Biochemist: The target is an SMI1 / KNR4 family protein from Methanobacterium.

Target sequence: MKESYPDQFMVSYENKKKSYLFNLKWEDTHLVLKELSDDQPDMQENITPTASEWLDFWHRMDEIGIWDWYGEYIMTCSDACMEGDEWEIHILYGDVRIESYGANSYPSTFREFVKSLEELTGVVIEFIQED

Starting minibinder: HILTIEEFLKAMKKLKDMPPEEALEALKLAKKFLKQYEDDEELKDYVEEVKLRVDFMQSKLKSGSYSAQQFQIMANHLLEYAKVLLKAIKKQQQ

Structural biologist: Every structure and change in binding we discuss is a computational prediction, not an observation.

Biochemist: What happens to the binder with L52Q and Y81H together?

Structural biologist: Predicted affinity decreases. In helix 3, Leu52 grazes target Val124 and Glu126, while Gln52 reaches only Val124. In helix 4, Tyr81 rests against target Gln40 and Met43, while His81 keeps only Gln40. Binder Phe56 also loses target Val123, although binder Gln69 gains a hydrogen bond to the backbone of target Asn46. The starting design remains the template for further replacements.

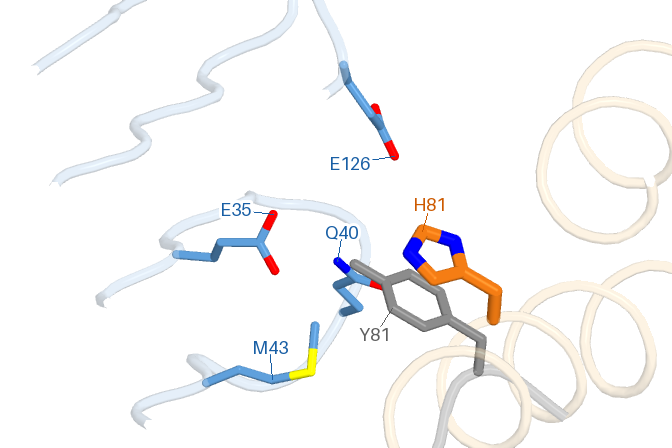
Y81H near target Glu35, Gln40, Met43 and Glu126, with the old side chain gray, the new one orange and target residues blue. Here and below, any dashes link polar atoms that lie close in one sampled model; the text counts only contacts that most of the models share.

Biochemist: What about Y46W with H77N?

Structural biologist: This mutant is predicted to bind worse. Trp46 in helix 3 meets target Gln40 more fully than tyrosine does. In helix 4, Asn77 hydrogen-bonds to target Glu35 but gives up the histidine's contacts with Met43 and Val123. Binder Met74 gains target Gly122, and binder Tyr81 loses target Gln40. Uncovering nonpolar surface may be the cost, but either replacement could be responsible.

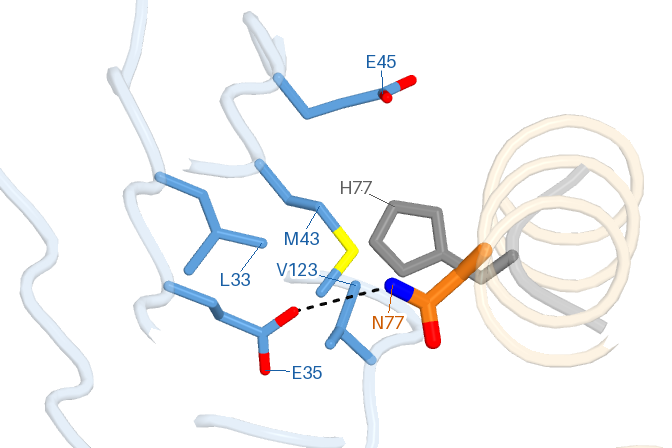
H77N with target Leu33, Glu35, Met43, Glu45 and Val123.

Biochemist: And Y81H alone?

Structural biologist: Predicted affinity increases greatly, and this becomes the template. His81 keeps target Gln40 and trades Met43 for Pro41, while the bond from binder Gln69 to target Asn46 appears again. The smaller ring may fit this target loop better. The result also points to L52Q as the liability in the first mutant.

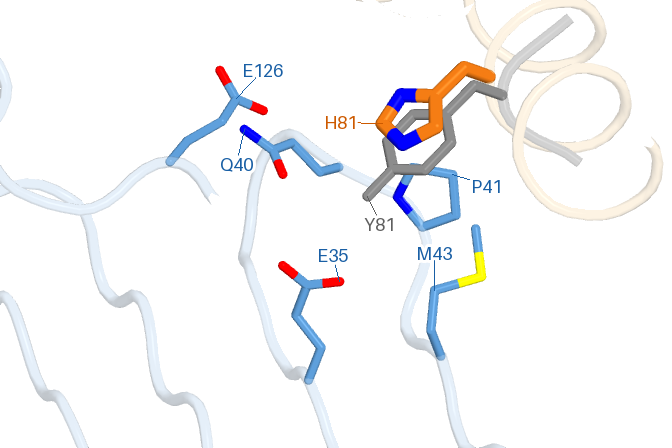
Y81H with target Glu35, Gln40, Pro41, Met43 and Glu126.

Biochemist: How does N76R fare?

Structural biologist: It is predicted to be strongly deleterious. Asn76 in helix 4 has no lasting contact with the target, whereas arginine forms a salt bridge to Glu45 on a target strand. The contacts don't explain the loss, but evidently an added charge pair need not help.

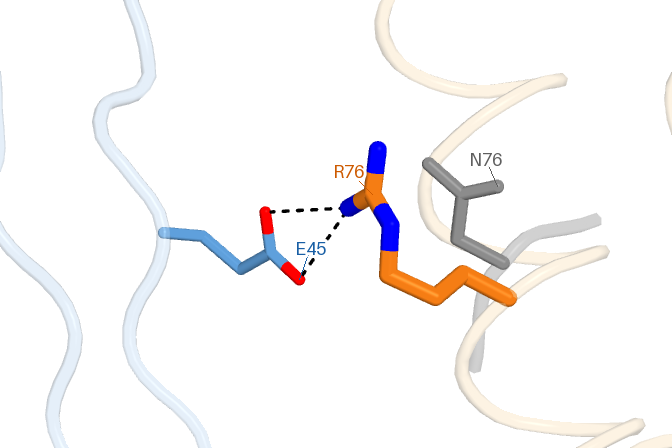
N76R beside target Glu45.

Biochemist: What do I2V and L52Q do together?

Structural biologist: The mutant is predicted to bind much worse. Binder position 2, in a loop, stays off the target with either residue, and Gln52 brushes target Val124 and Glu126 just as leucine does. I suspect a polar amide suits that spot poorly, given the earlier L52Q mutant, but I2V may contribute.

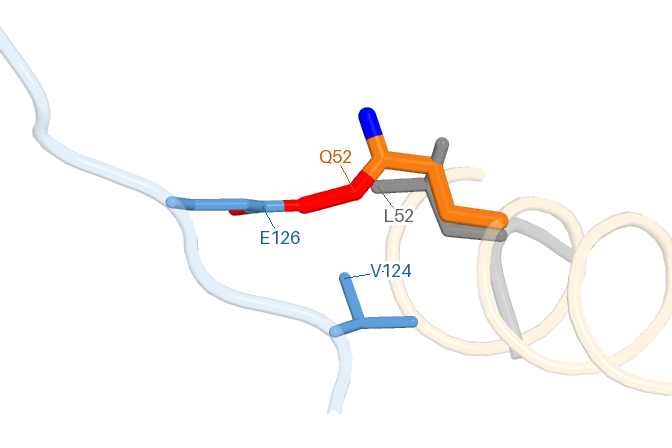
L52Q near target Val124 and Glu126.

Biochemist: What comes of E80Q?

Structural biologist: Predicted affinity decreases sharply. Glu80 in helix 4 lies against target Pro41 and Met43, but glutamine only skims Met43. Binder Phe56 loses target Val123, and binder His77 loses target Glu45. The two side chains are nearly the same size, so the charge may help position this part of the binder, even without a salt bridge to the target.

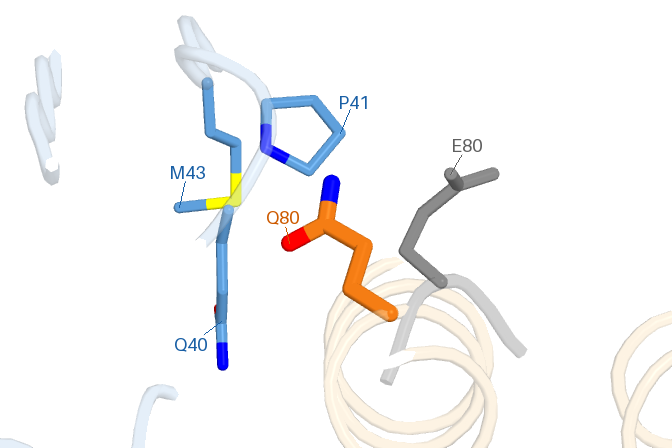
E80Q with target Gln40, Pro41 and Met43.

Biochemist: And R53H, in helix 3?

Structural biologist: By the model, it is far less likely to bind. Binder Arg53 leans on target Val124 and forms a salt bridge with Glu126. Histidine keeps the former but loses the latter, and the bond from binder Gln69 to target Asn46 goes too. Being shorter and mostly uncharged, histidine is probably a poor partner for that glutamate.

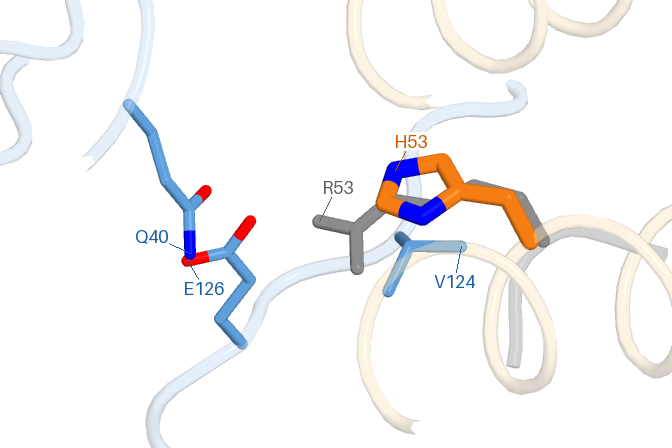
R53H with target Gln40, Val124 and Glu126.

Biochemist: What is the effect of E41P with V84F?

Structural biologist: The pair is predicted to be beneficial and joins Y81H in the template. Binder position 41, in a loop, makes no persistent target contact before or after. In helix 4, Val84 reaches only target Pro41, while phenylalanine covers Asp39, Gln40 and Pro41. That broader coverage plausibly explains the gain, though the binder's new proline could matter too. The gain comes despite binder Gln69 losing its bond to target Asn46.

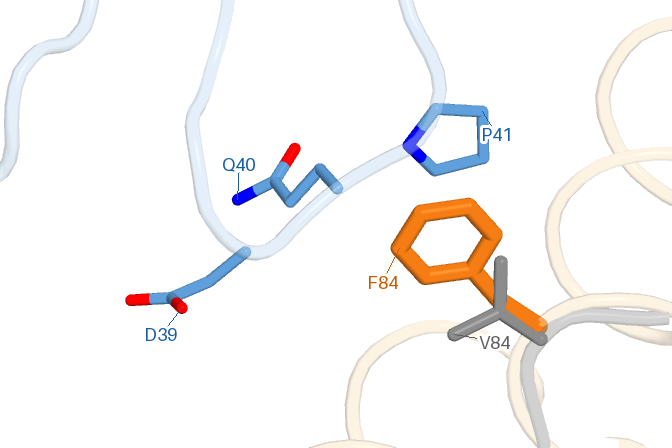
V84F with target Asp39, Gln40 and Pro41.

Biochemist: How about F56Y plus F84I?

Structural biologist: Predicted affinity decreases steeply, and the binder docks differently. Phe56 in helix 3 lies across target Glu118, Gly122, Val123 and Val124. Tyr56 keeps the valines, meets Met43 and hydrogen-bonds to the Val124 backbone, but leaves Glu118 and Gly122. Ile84 abandons the target's Asp39 to Pro41 loop and just grazes Thr50. Either replacement could drive the shift.

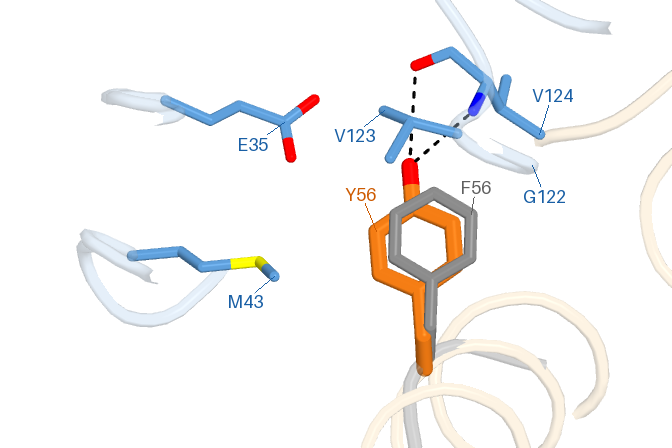
F56Y, with the old binder superimposed on the new pose, near target Glu35, Met43, Gly122, Val123 and Val124.

Biochemist: What does F56E do?

Structural biologist: It is predicted to be very harmful, and the model cannot place the binder reliably. The replacement removes a ring from the target's Gly122 to Val124 stretch and would put a negative charge beside those nonpolar residues and Glu118. Both effects are likely to be unfavorable.

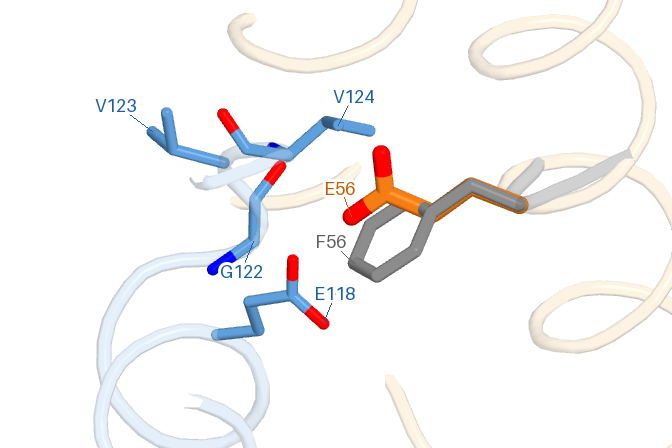
F56E, overlaid on the earlier design's pose, with target Glu118, Gly122, Val123 and Val124.

Biochemist: And F56W together with E80R?

Structural biologist: This mutant is much less likely to bind, by the model, and its docking is too uncertain to assign contacts. Tryptophan may be too bulky for the phenylalanine's place over the target valines, while arginine reverses the binder's charge beside target Pro41 and Met43. I can't separate the two.

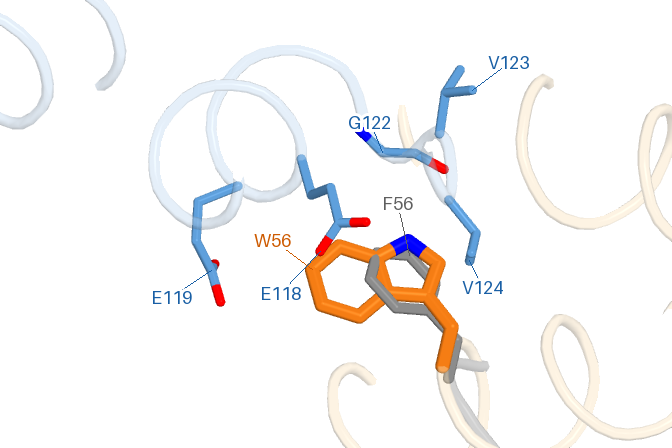
F56W with target Glu118, Glu119, Gly122, Val123 and Val124.

Biochemist: What happens with Y46E and H77P?

Structural biologist: The predicted effect is severely deleterious, with no dependable arrangement of the complex. Binder Tyr46 lightly touches target Asp39, which could repel a glutamate. Binder His77 sits against target Met43, Glu45 and Val123, and proline would both remove that ring and probably distort helix 4. Either could be enough.

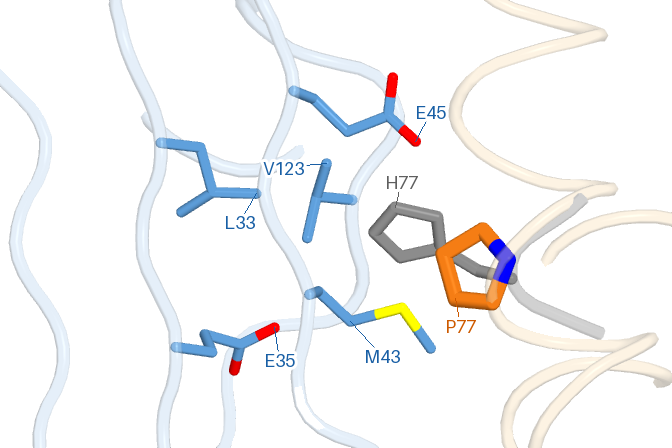
H77P, overlaid on the earlier design's pose, with target Leu33, Glu35, Met43, Glu45 and Val123.

Biochemist: What about Q69S and M74Q, both in helix 4?

Structural biologist: The mutant is predicted to bind far worse. Gln69 contacts target Ile47 and Thr48 and hydrogen-bonds to the Thr48 backbone; serine, presumably too short, does neither. Gln74 meets target Val123, where methionine only brushes Gly122. Nearby, binder Tyr66 bonds to the backbone of target Gly122, binder Gln70 swaps a backbone bond from target Glu119 to Thr121, and binder Ile73 and His77 lose target Ile47 and Val123, respectively. Losing Gln69's hold is a plausible cause, but it isn't isolated.

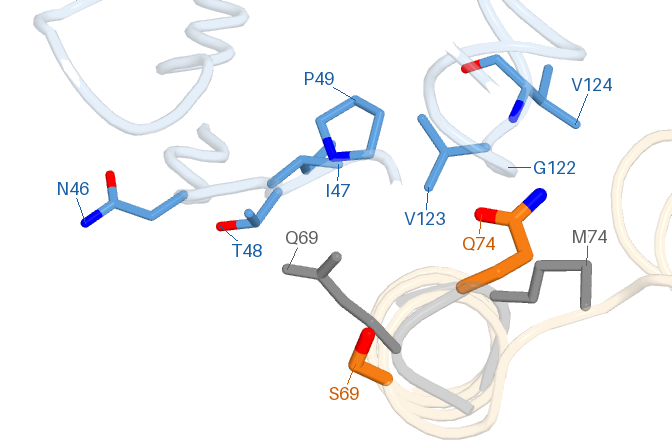
Q69S and M74Q with target Asn46, Ile47, Thr48, Pro49, Gly122, Val123 and Val124.

Biochemist: How do E49H and S67E fare?

Structural biologist: Predicted affinity decreases substantially. In helix 3, His49 keeps target Gln40 and replaces the glutamate's charge conflict with target Glu126 by a hydrogen bond. In a binder loop, however, Ser67 only skims target Glu53, while Glu67 presses against it and Thr50. Binder Asp45 also approaches target Asp39, and binder Phe56 loses target Val123. The new repulsions may outweigh any benefit from His49.

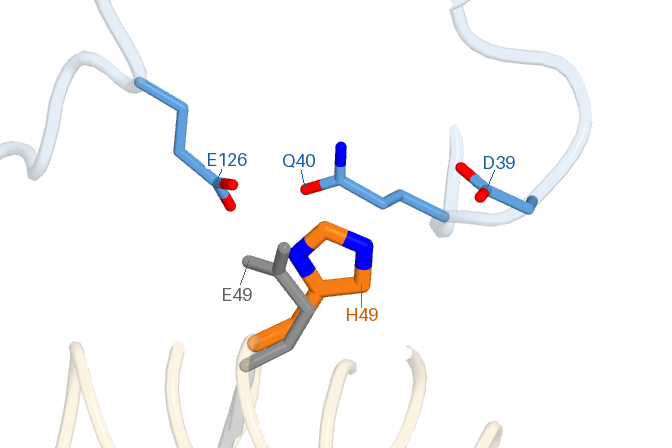
E49H with target Asp39, Gln40 and Glu126.

Biochemist: And H81Q?

Structural biologist: It is predicted to be highly deleterious, leaving no trustworthy binding mode. Binder His81 nestles against target Gln40 and Pro41. Glutamine is also polar, but flexible and without a ring. Since tyrosine also trails histidine, this site seems to favor a ring, and a compact one.

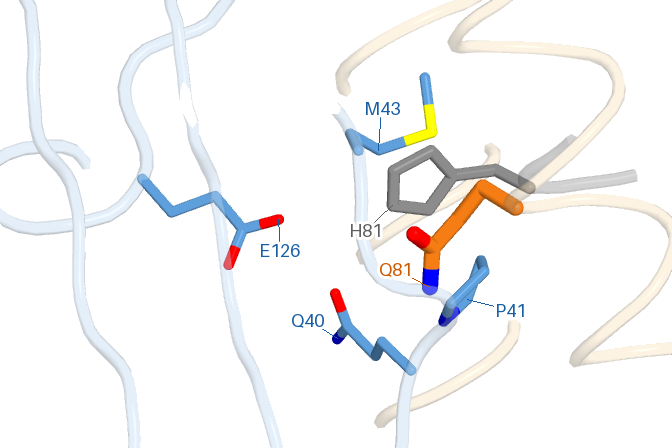
H81Q with target Gln40, Pro41, Met43 and Glu126.

Biochemist: What does L52V do?

Structural biologist: It is predicted to be neutral, so the template keeps leucine. Valine sits more closely against target Val124 but gives up the faint contact with Glu126. Set beside the L52Q mutants, this suggests that nonpolar character matters more here than exact shape.

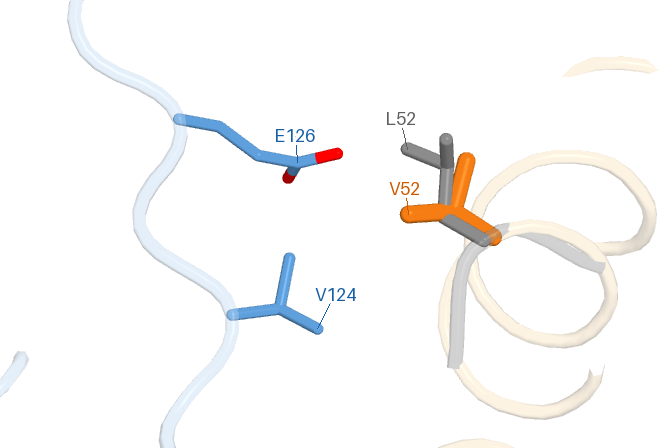
L52V near target Val124 and Glu126.

Biochemist: What about F84T?

Structural biologist: Binding is predicted to be much worse. Threonine retains target Pro41 but loses Asp39 and Gln40. With nothing else replaced, this supports the idea that the broad phenylalanine ring matters against that loop.

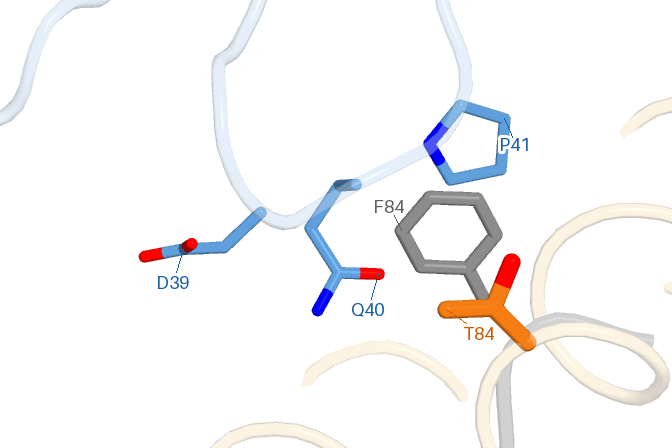
F84T with target Asp39, Gln40 and Pro41.

Biochemist: And F84K?

Structural biologist: Predicted affinity decreases drastically, and the model finds no convincing placement. Lysine might in principle pair with target Asp39, but its flexible, charged chain is probably a poor substitute for a flat ring against Gln40 and Pro41.

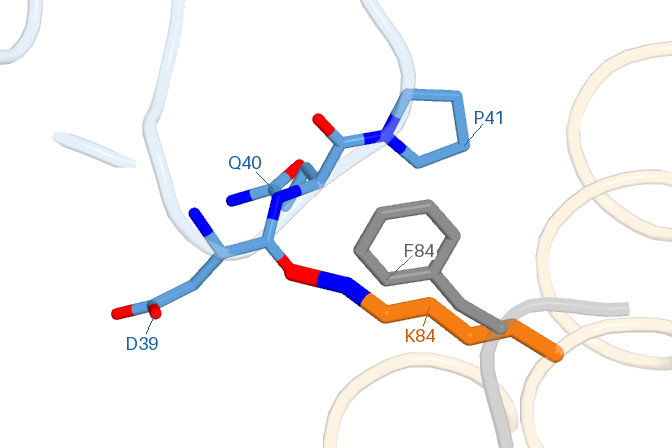
F84K with target Asp39, Gln40 and Pro41.

Biochemist: Which design comes out best overall?

Structural biologist: The one carrying E41P, Y81H and V84F. It is predicted to bind far better than the starting design, with a confidently modelled interface.

Its sequence is: HILTIEEFLKAMKKLKDMPPEEALEALKLAKKFLKQYEDDPELKDYVEEVKLRVDFMQSKLKSGSYSAQQFQIMANHLLEHAKFLLKAIKKQQQ

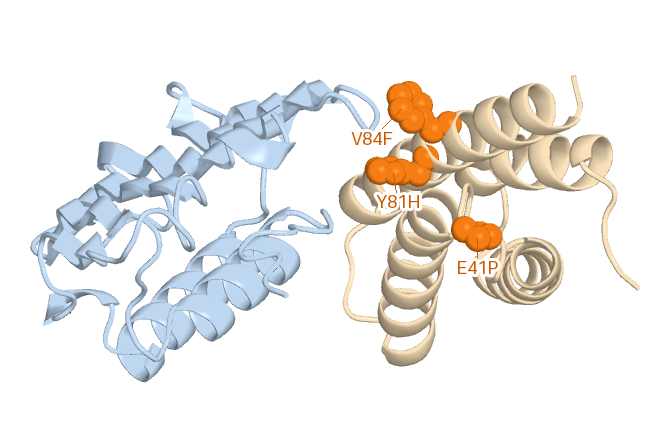
The final complex, with the target pale blue, the binder pale orange and side chains that differ from the start as orange spheres.

Biochemist: So what does this target want from a binder?

Structural biologist: The predictions favor rings against two target loops. Along Asp39 to Pro41, they favor a compact histidine at binder position 81 and a broad phenylalanine at 84, with glutamate at 80 beside target Pro41 and Met43. Over the target's Gly122 to Val124 stretch, they favor binder Phe56, flanked by a nonpolar residue at 52 and by Arg53, which reaches target Glu126.

The modelled interface also rests on binder Gln69 and Gln70, whose long amides bond to target backbone, Ile73 against target Ile47, His77 against target Met43, Glu45 and Val123, and Lys60 paired with target Glu119. The evidence for these is weaker, since none is replaced on its own.

The predictions argue against small or flexible polar residues at binder positions 81 and 84, a negative charge at 56, and losing the charge at 53 or 80. More tentatively, avoid proline within helix 4 and new acidic residues facing the target's own. Nor is a new polar contact enough in itself: Arg76 gains a salt bridge and is still predicted to bind much worse.